User: The target is a DUF985 domain-containing protein from unclassified Alphaproteobacteria: MVDELTADEIRTLLRLEPHATCGSVRITYLSAQSIAAGGLPPPFSDARPMGSALYFMVTPTAPVRLHRIRNDQLYHYYLGDPLEVLLLRSDGTTDRVVVGPNLRGGEHLQLFIPGDTFHTARVMGRRRWFLGASTEWPGVVPADVETGNVEELAAKYPSIAADLRAIAASVRHDRGSA

The starting minibinder, 69 residues long, is: SSLFKSKEPSEEVRAFYRFFRQLYRLAKRRGTKGGRKVARILLKAFLKYLKRNGYSYDDEVVKELLKLR

In silico complex, binder last:
Amino acid sequence: MVDELTADEIRTLLRLEPHATCGSVRITYLSAQSIAAGGLPPPFSDARPMGSALYFMVTPTAPVRLHRIRNDQLYHYYLGDPLEVLLLRSDGTTDRVVVGPNLRGGEHLQLFIPGDTFHTARVMGRRRWFLGASTEWPGVVPADVETGNVEELAAKYPSIAADLRAIAASVRHDRGSA
Amino acid sequence: SSLFKSKEPSEEVRAFYRFFRQLYRLAKRRGTKGGRKVARILLKAFLKYLKRNGYSYDDEVVKELLKLR
Repeated sequence: MVDELTADEIRTLLRLEPHATCGSVRITYLSAQSIAAGGLPPPFSDARPMGSALYFMVTPTAPVRLHRIRNDQLYHYYLGDPLEVLLLRSDGTTDRVVVGPNLRGGEHLQLFIPGDTFHTARVMGRRRWFLGASTEWPGVVPADVETGNVEELAAKYPSIAADLRAIAASVRHDRGSA
Repeated sequence: SSLFKSKEPSEEVRAFYRFFRQLYRLAKRRGTKGGRKVARILLKAFLKYLKRNGYSYDDEVVKELLKLR
């Protein structure tokens, strides 16, 4: 039954909207509790909400664009095809982790992405859609998000340069995403 | 509403404005002191983001942002 849903139906049912970096999203949680300025270690200098969470959906033309956030986060699998996540670690190494339901095949239901780690992701398997969540601590504000330069990071991480370029090239740029 | 007086915002800035707007509305709609405090945190962070990216704003921009539901 759930495998019969289309990406367009999911966007409508969950009220997902286009996101700067993570396909289509809906923010599902934002703490009303906050941490005062000075209460968080660097790189945080201002007050922040204690936490946030969102649904996100990835399709072949709306991947997770190359970016990092200051905040620690978890990706969570909910439904659909698996998500391949490429992590560009600060020590110059890379990891490939698949977030998805195939536990026997070594897929993960959750993935921890440390703060300030560049990452990008694409849907795999039948390449229909991935639906999951991101949970973040402290809560994410726009100032915490940095988009990555694809050619700059491809030069720094040559083993995945082709993947970085392929994911970047898969993005459809149209006005309909509003 | 026009958020920017000095230049047209890039697609990236428009996307981050939409993200800020969603967060701000969630905070305000709680109708609590905590929600209002988080809304002020979000606004301050977004104005700082705009400044860092070379955008100018004035009292009219701030007033428009405060009208968000």

Where do they meet?

Expert: The binder's first helix lies across the target's His19, Ala20, Ile27 and Leu30. Its second reaches the target's Asp46, Ala47 and Pro49, and both meet the stretch from Val141 to Thr147. All structures and binding effects here are a model's estimates, not measurements.

User: Each candidate alters the baseline, the best binder so far. Take E12I, R18D, F19I and A45S. Glu12 hydrogen-bonds to target Thr147, Arg18 grazes Pro18, Phe19 packs against His19, Ile27 and Pro142, and Ala45 against Val141. Would this hurt the binder's grip?

Expert: Yes, predicted binding weakens. Ile12 loses the hydrogen bond, Asp18 has no stable partner, and Ile19 keeps only target His19. Binder Phe16 also leaves target Pro142. Ser45 adds a hydrogen bond to target Ala143's backbone, but the losses probably outweigh it.

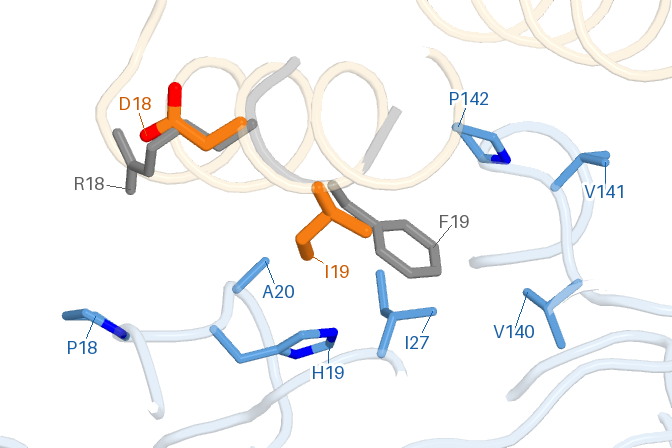
F19I and R18D near target Pro18, His19, Ile27 and Pro142, with old side chains gray, new ones orange and target residues blue. Here and below, any dashes link polar atoms that lie close in one sampled model; some don't hold up in repeat predictions, and the text doesn't count them.

User: Ala27 only brushes target Leu30. Does A27M weaken the interaction?

Expert: Yes, the modelled interaction weakens. Met27 packs against target Leu30 and Ala32, while Leu30 trades binder Val38 for Leu42. The longer side chain may disturb its neighbors here.

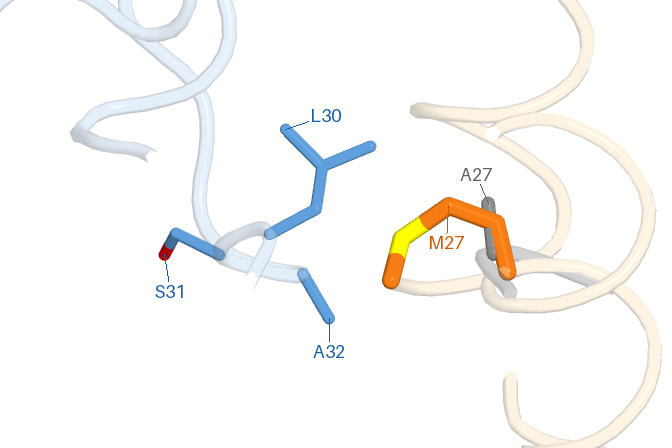
A27M beside target Leu30, Ser31 and Ala32.

User: Ala15 rests on target Ala20, and Gly34 skims Ala32. Gain, loss or no change from A15Y with G34W?

Expert: A large predicted loss, with no reliable placement of the binder. Either aromatic ring could crowd a space that held a tiny residue.

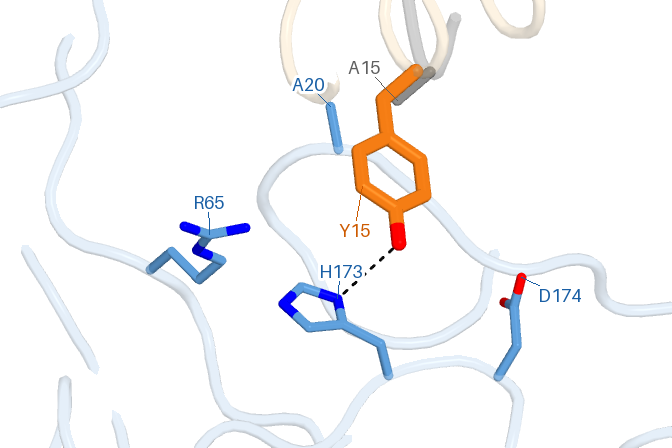
A15Y near target Ala20, Arg65 and His173.

User: Phe19 contacts target His19, Ile27 and Pro142, and Gly35 just reaches Ala32. Do F19M and G35V disrupt association?

Expert: Yes, severely, in the prediction, and the binding geometry becomes uncertain. Losing the ring could matter, as could putting a branched side chain where glycine has none.

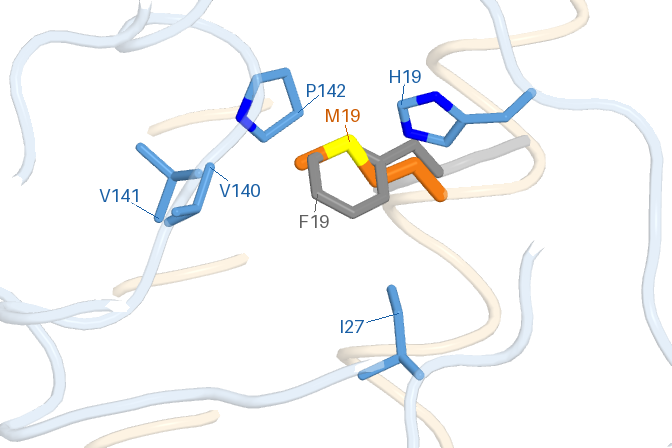
F19M near target His19, Ile27 and Pro142.

User: Ile41 sits against target Ala47. What's the binding outcome of I41L?

Expert: A predicted reduction. Leu41 reaches target Ala47, Arg48 and Pro49, but binder Ala45 loses target Val141. Moving the side chain's branch may seat the second helix less well.

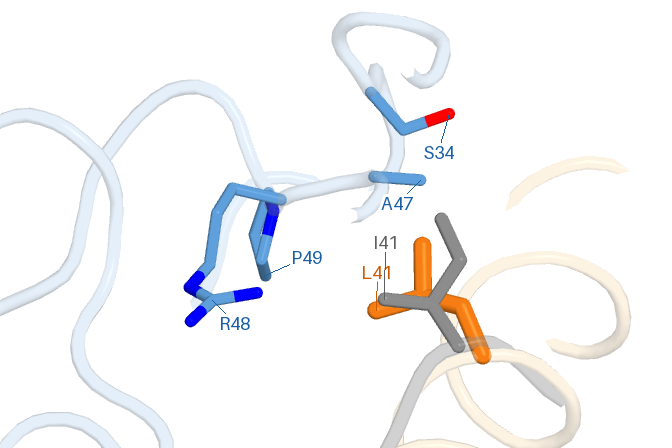
I41L beside target Ala47, Arg48 and Pro49.

User: F19M again replaces the ring on target His19, Ile27 and Pro142, now with R30F, where Arg30 lies against target Ala32. Would the grip suffer?

Expert: Yes, it is expected to weaken. The binder shifts, neither new residue holds a steady contact, and Glu12 loses its hydrogen bond to target Thr147. Every candidate lacking the ring at 19 has fared worse, though each carries other substitutions.

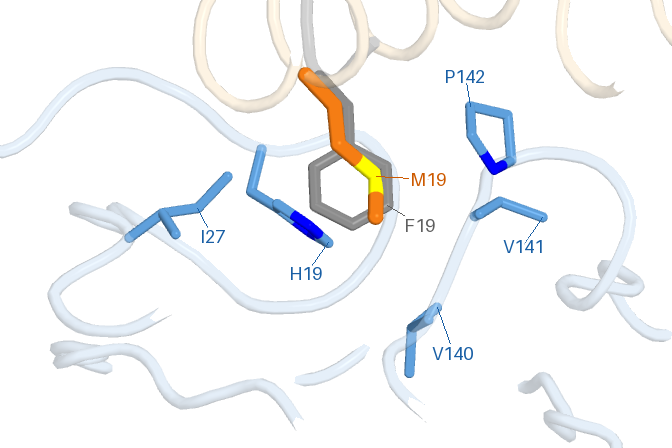
F19M among target His19, Ile27, Val141 and Pro142.

User: Ala45 packs against target Val141. Does A45S alone weaken the interaction?

Expert: No, the predicted interaction tightens, making this the baseline. Ser45 keeps that packing and hydrogen-bonds to target Ala143's backbone. A hydroxyl apparently supplies a polar partner with little added bulk, a benefit hidden in the earlier combination.

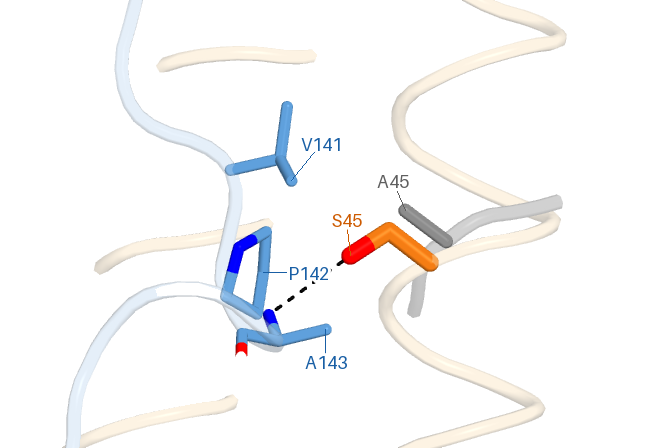
A45S beside target Val141, Pro142 and Ala143.

User: Ala15 touches target Ala20. Gain, loss or no change from A15N?

Expert: No real change is predicted, so the baseline stays. Asn15 rests on the same alanine, its amide seemingly adding little.

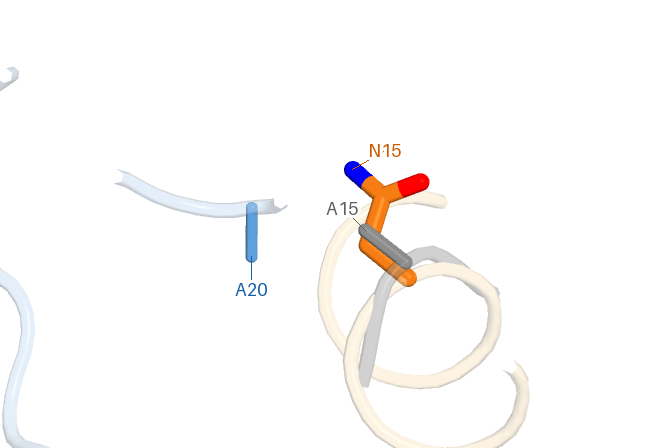
A15N beside target Ala20.

User: Phe16 now packs against target Val145, while Ser45 touches Val141 and bonds to Ala143. Do F16L and S45F disrupt association?

Expert: Yes, computed association falls sharply, leaving no trustworthy pose. Phenylalanine cannot make serine's hydrogen bond and may be too large there, though the smaller Leu16 could contribute.

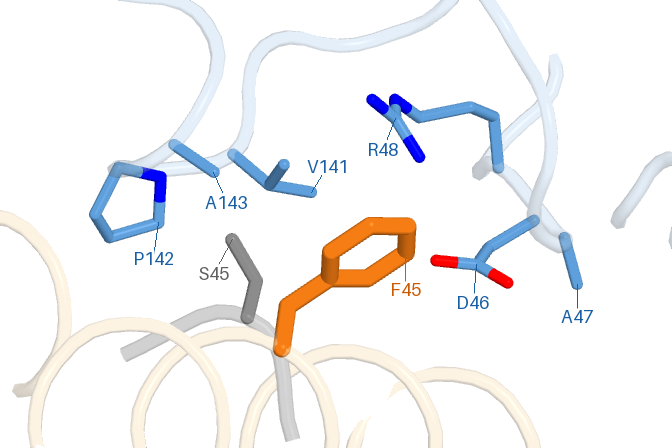
S45F near target Asp46, Val141, Pro142 and Ala143.

User: With Phe16 on target Val145, what's the outcome of F16Y?

Expert: A reduction in predicted binding. Tyr16 keeps the packing and hydrogen-bonds to that valine's backbone, and binder Gln22 bonds to target Glu17. These contacts don't explain the loss, although burying a hydroxyl can cost more than its bond repays.

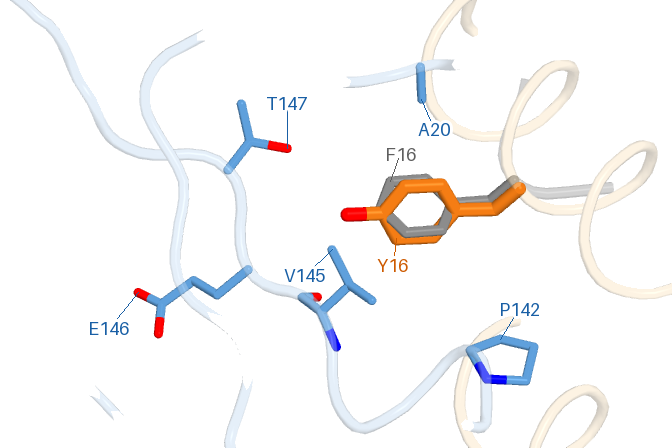
F16Y near target Ala20, Pro142 and Val145.

User: Ala27 lightly touches target Leu30. Would A27D hurt the grip?

Expert: Yes, badly, according to the model, which finds no convincing pose. A charge beside leucine would probably lose contact with water without gaining a partner.

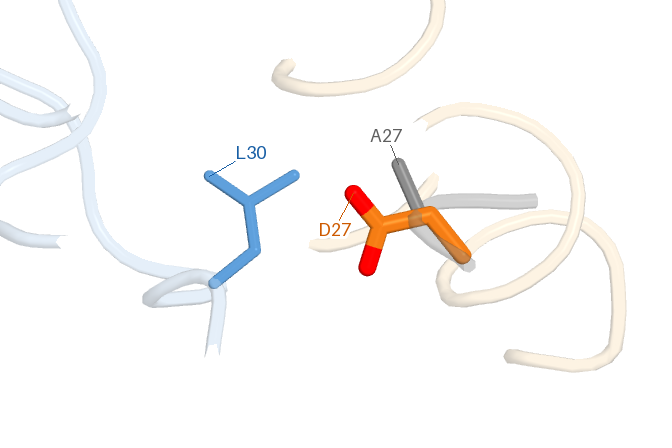
A27D beside target Leu30.

User: Leu26 packs against target Ile27, and Arg30 now hydrogen-bonds to target Leu30's backbone. Do L26M and R30S weaken the interaction?

Expert: No, the modelled interaction is essentially unaffected, and neither is kept. Met26 spreads over target Ile27, Tyr29 and Leu30, while Ser30 has no lasting contact. The changes may cancel, or both may matter little.

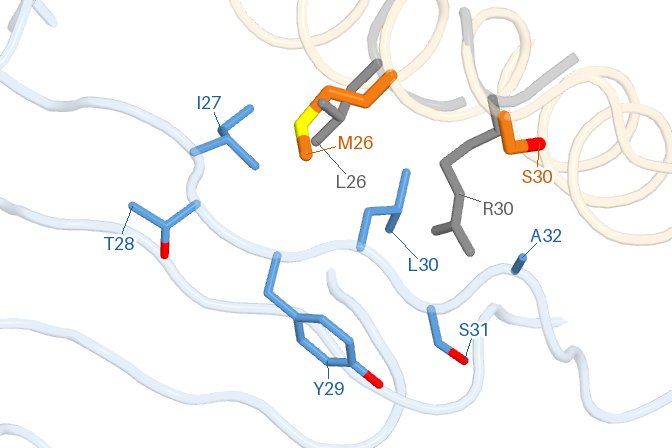
L26M and R30S along target Ile27 through Ala32.

User: Back at Ala27, with its faint contact to target Leu30: gain, loss or no change from A27E?

Expert: A large computed loss, again without a dependable pose. Extra length doesn't rescue the acid, suggesting that negative charge suits this nonpolar patch poorly.

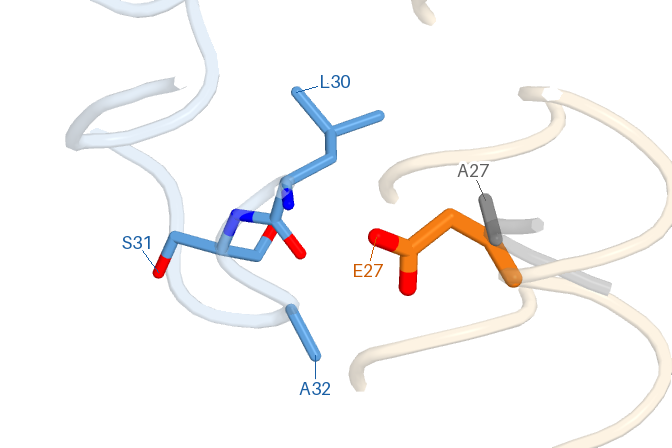
A27E near target Leu30, Ser31 and Ala32.

User: Leu26 leans on target Ile27. Does L26F disrupt association?

Expert: No, predicted association is about the same, and the baseline stands. Phe26 covers target Ile27 through Leu30, and binder Gln22 bonds to target Glu17. This position seems to accept various hydrophobic residues without rewarding wider coverage.

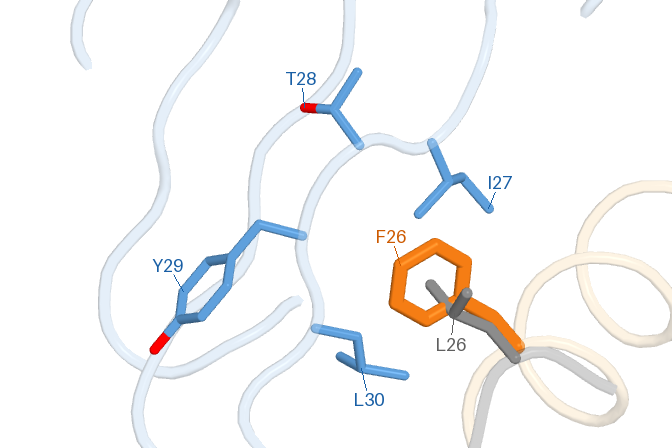
L26F along target Ile27, Thr28, Tyr29 and Leu30.

User: Leu23 packs against target Ile27 and Leu30, which Ala27 grazes. What's the outcome of L23M with A27M?

Expert: A predicted improvement, and both join the baseline. Met23 keeps leucine's contacts, and Met27 packs against target Leu30 and Ala32. Binder Phe19 gains target Val25 and Leu54, and binder Tyr49 gains Pro142. Since A27M alone hurt the starting design, flexible Met23 may accommodate it. However, Ser45 is also present now, and L23M is untested alone.

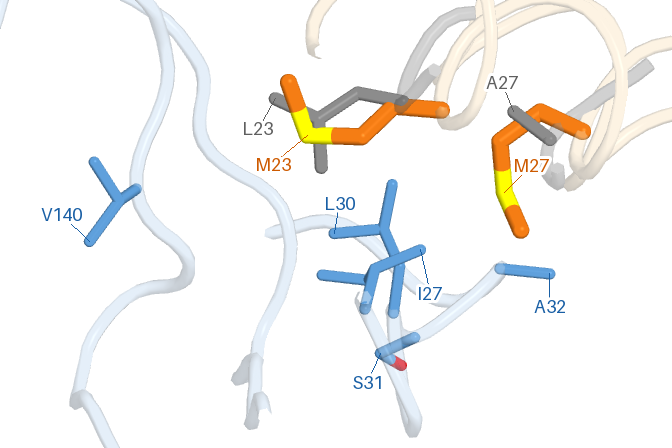
L23M and A27M near target Ile27, Leu30 and Ala32.

User: Consider L3P, A15N, F16M and F19Y. Leu3 has no steady contact. Ala15 touches target Ala20, Phe16 touches Ala20 and Val145, and Phe19 touches His19, Val25, Ile27 and Leu54. Would these hurt the grip?

Expert: No, they are predicted to improve it, and all are carried forward. Pro3 has no stable target partner. Asn15 moves to target Pro18 and His19, Met16 adds Pro142 to phenylalanine's contacts, and Tyr19 keeps its predecessor's except Leu54. Binder Met23 also reaches target Pro142. Better packing around that proline may help, but no single substitution can take the credit.

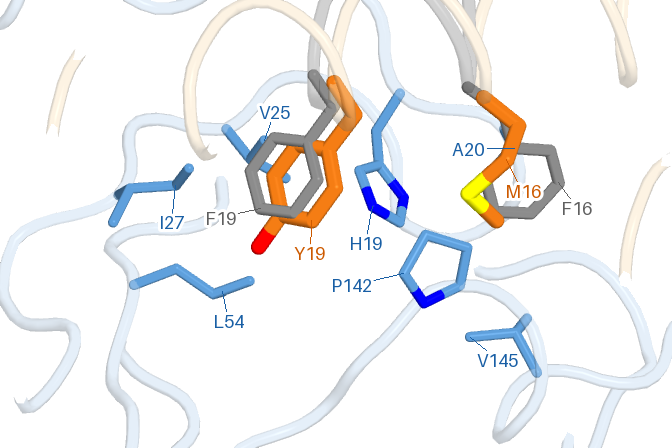
F19Y and F16M near target His19, Val25, Ile27, Pro142 and Val145.

User: Ser2 sits in a loop without consistent target contact. Does S2N weaken the interaction?

Expert: No, the computed interaction barely changes, so it isn't kept. Asn2 finds no steady partner either, which probably explains why.

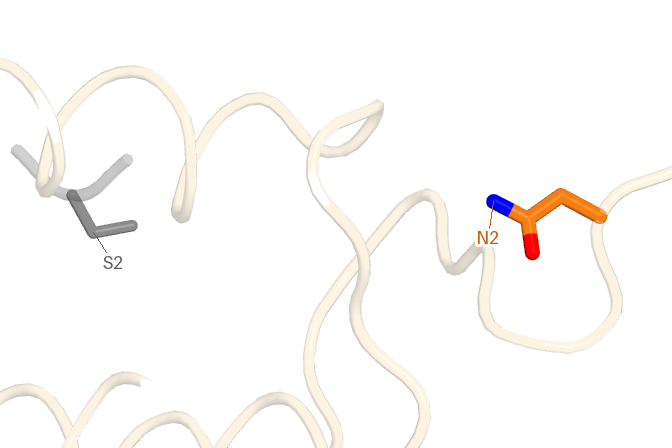
S2N with the old binder laid onto the new pose and no target residue close enough to draw.

User: Glu12 packs against target Ala20 and Thr147 and hydrogen-bonds to the latter, while Phe20 rests on Pro142. Gain, loss or no change from E12D with F20W?

Expert: A predicted loss. Asp12 gives up those contacts for a salt bridge with target Arg65. Trp20 stays on target Pro142, and binder Arg30 loses its bond to target Leu30's backbone. Aspartate may be too short to reach the threonine, though the larger ring could also be responsible.

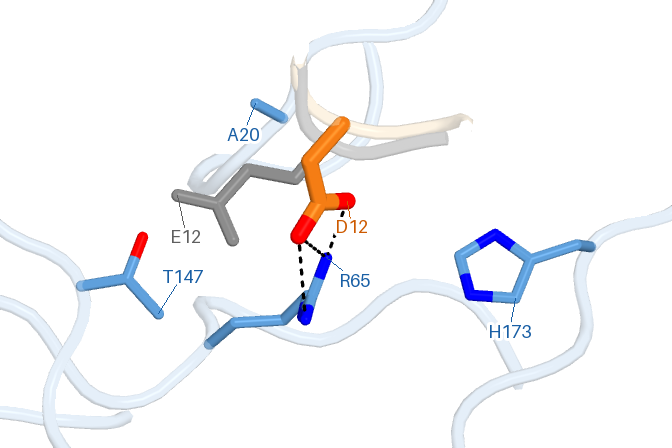
E12D near target Ala20, Arg65 and Thr147.

User: Which design comes out best?

Expert: The one carrying L3P, A15N, F16M, F19Y, L23M, A27M and A45S, with a confidently modelled interface and far better predicted binding than the start: SSPFKSKEPSEEVRNMYRYFRQMYRLMKRRGTKGGRKVARILLKSFLKYLKRNGYSYDDEVVKELLKLR

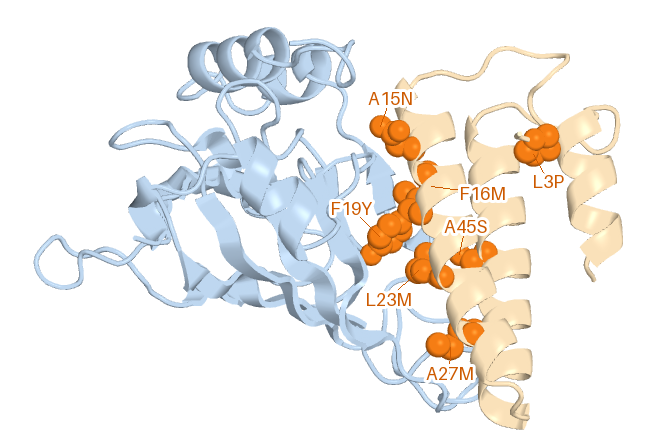
The final complex, with the target pale blue, the binder pale orange and side chains that differ from the start as orange spheres.

User: What does this target want from a binder?

Expert: The predictions favor a hydrophobic face. In the best combination, an aromatic ring at binder position 19 covers target His19, Val25 and Ile27, while methionines at 23 and 27, taken together, cover Leu30. Binder Met16, Phe20, Met23, Phe46 and Tyr49 surround target Pro142, and binder Val38, Ile41 and Leu42 supply packing along the second helix.

They also favor specific polar contacts. The clearest is a small serine at binder 45, bonding to target Ala143's backbone. Binder Glu12 on target Thr147 looks worth keeping, and the best design retains binder Lys48's salt bridge to target Asp46.

In the binder, they disfavor acids at 27, tyrosine at 16 and leucine at 41. Bulky residues at 15, 34, 35 and 45 are suspect, though seen only in combinations. Positions 2 and 26 appear tolerant, and extra contacts alone don't guarantee stronger predicted binding.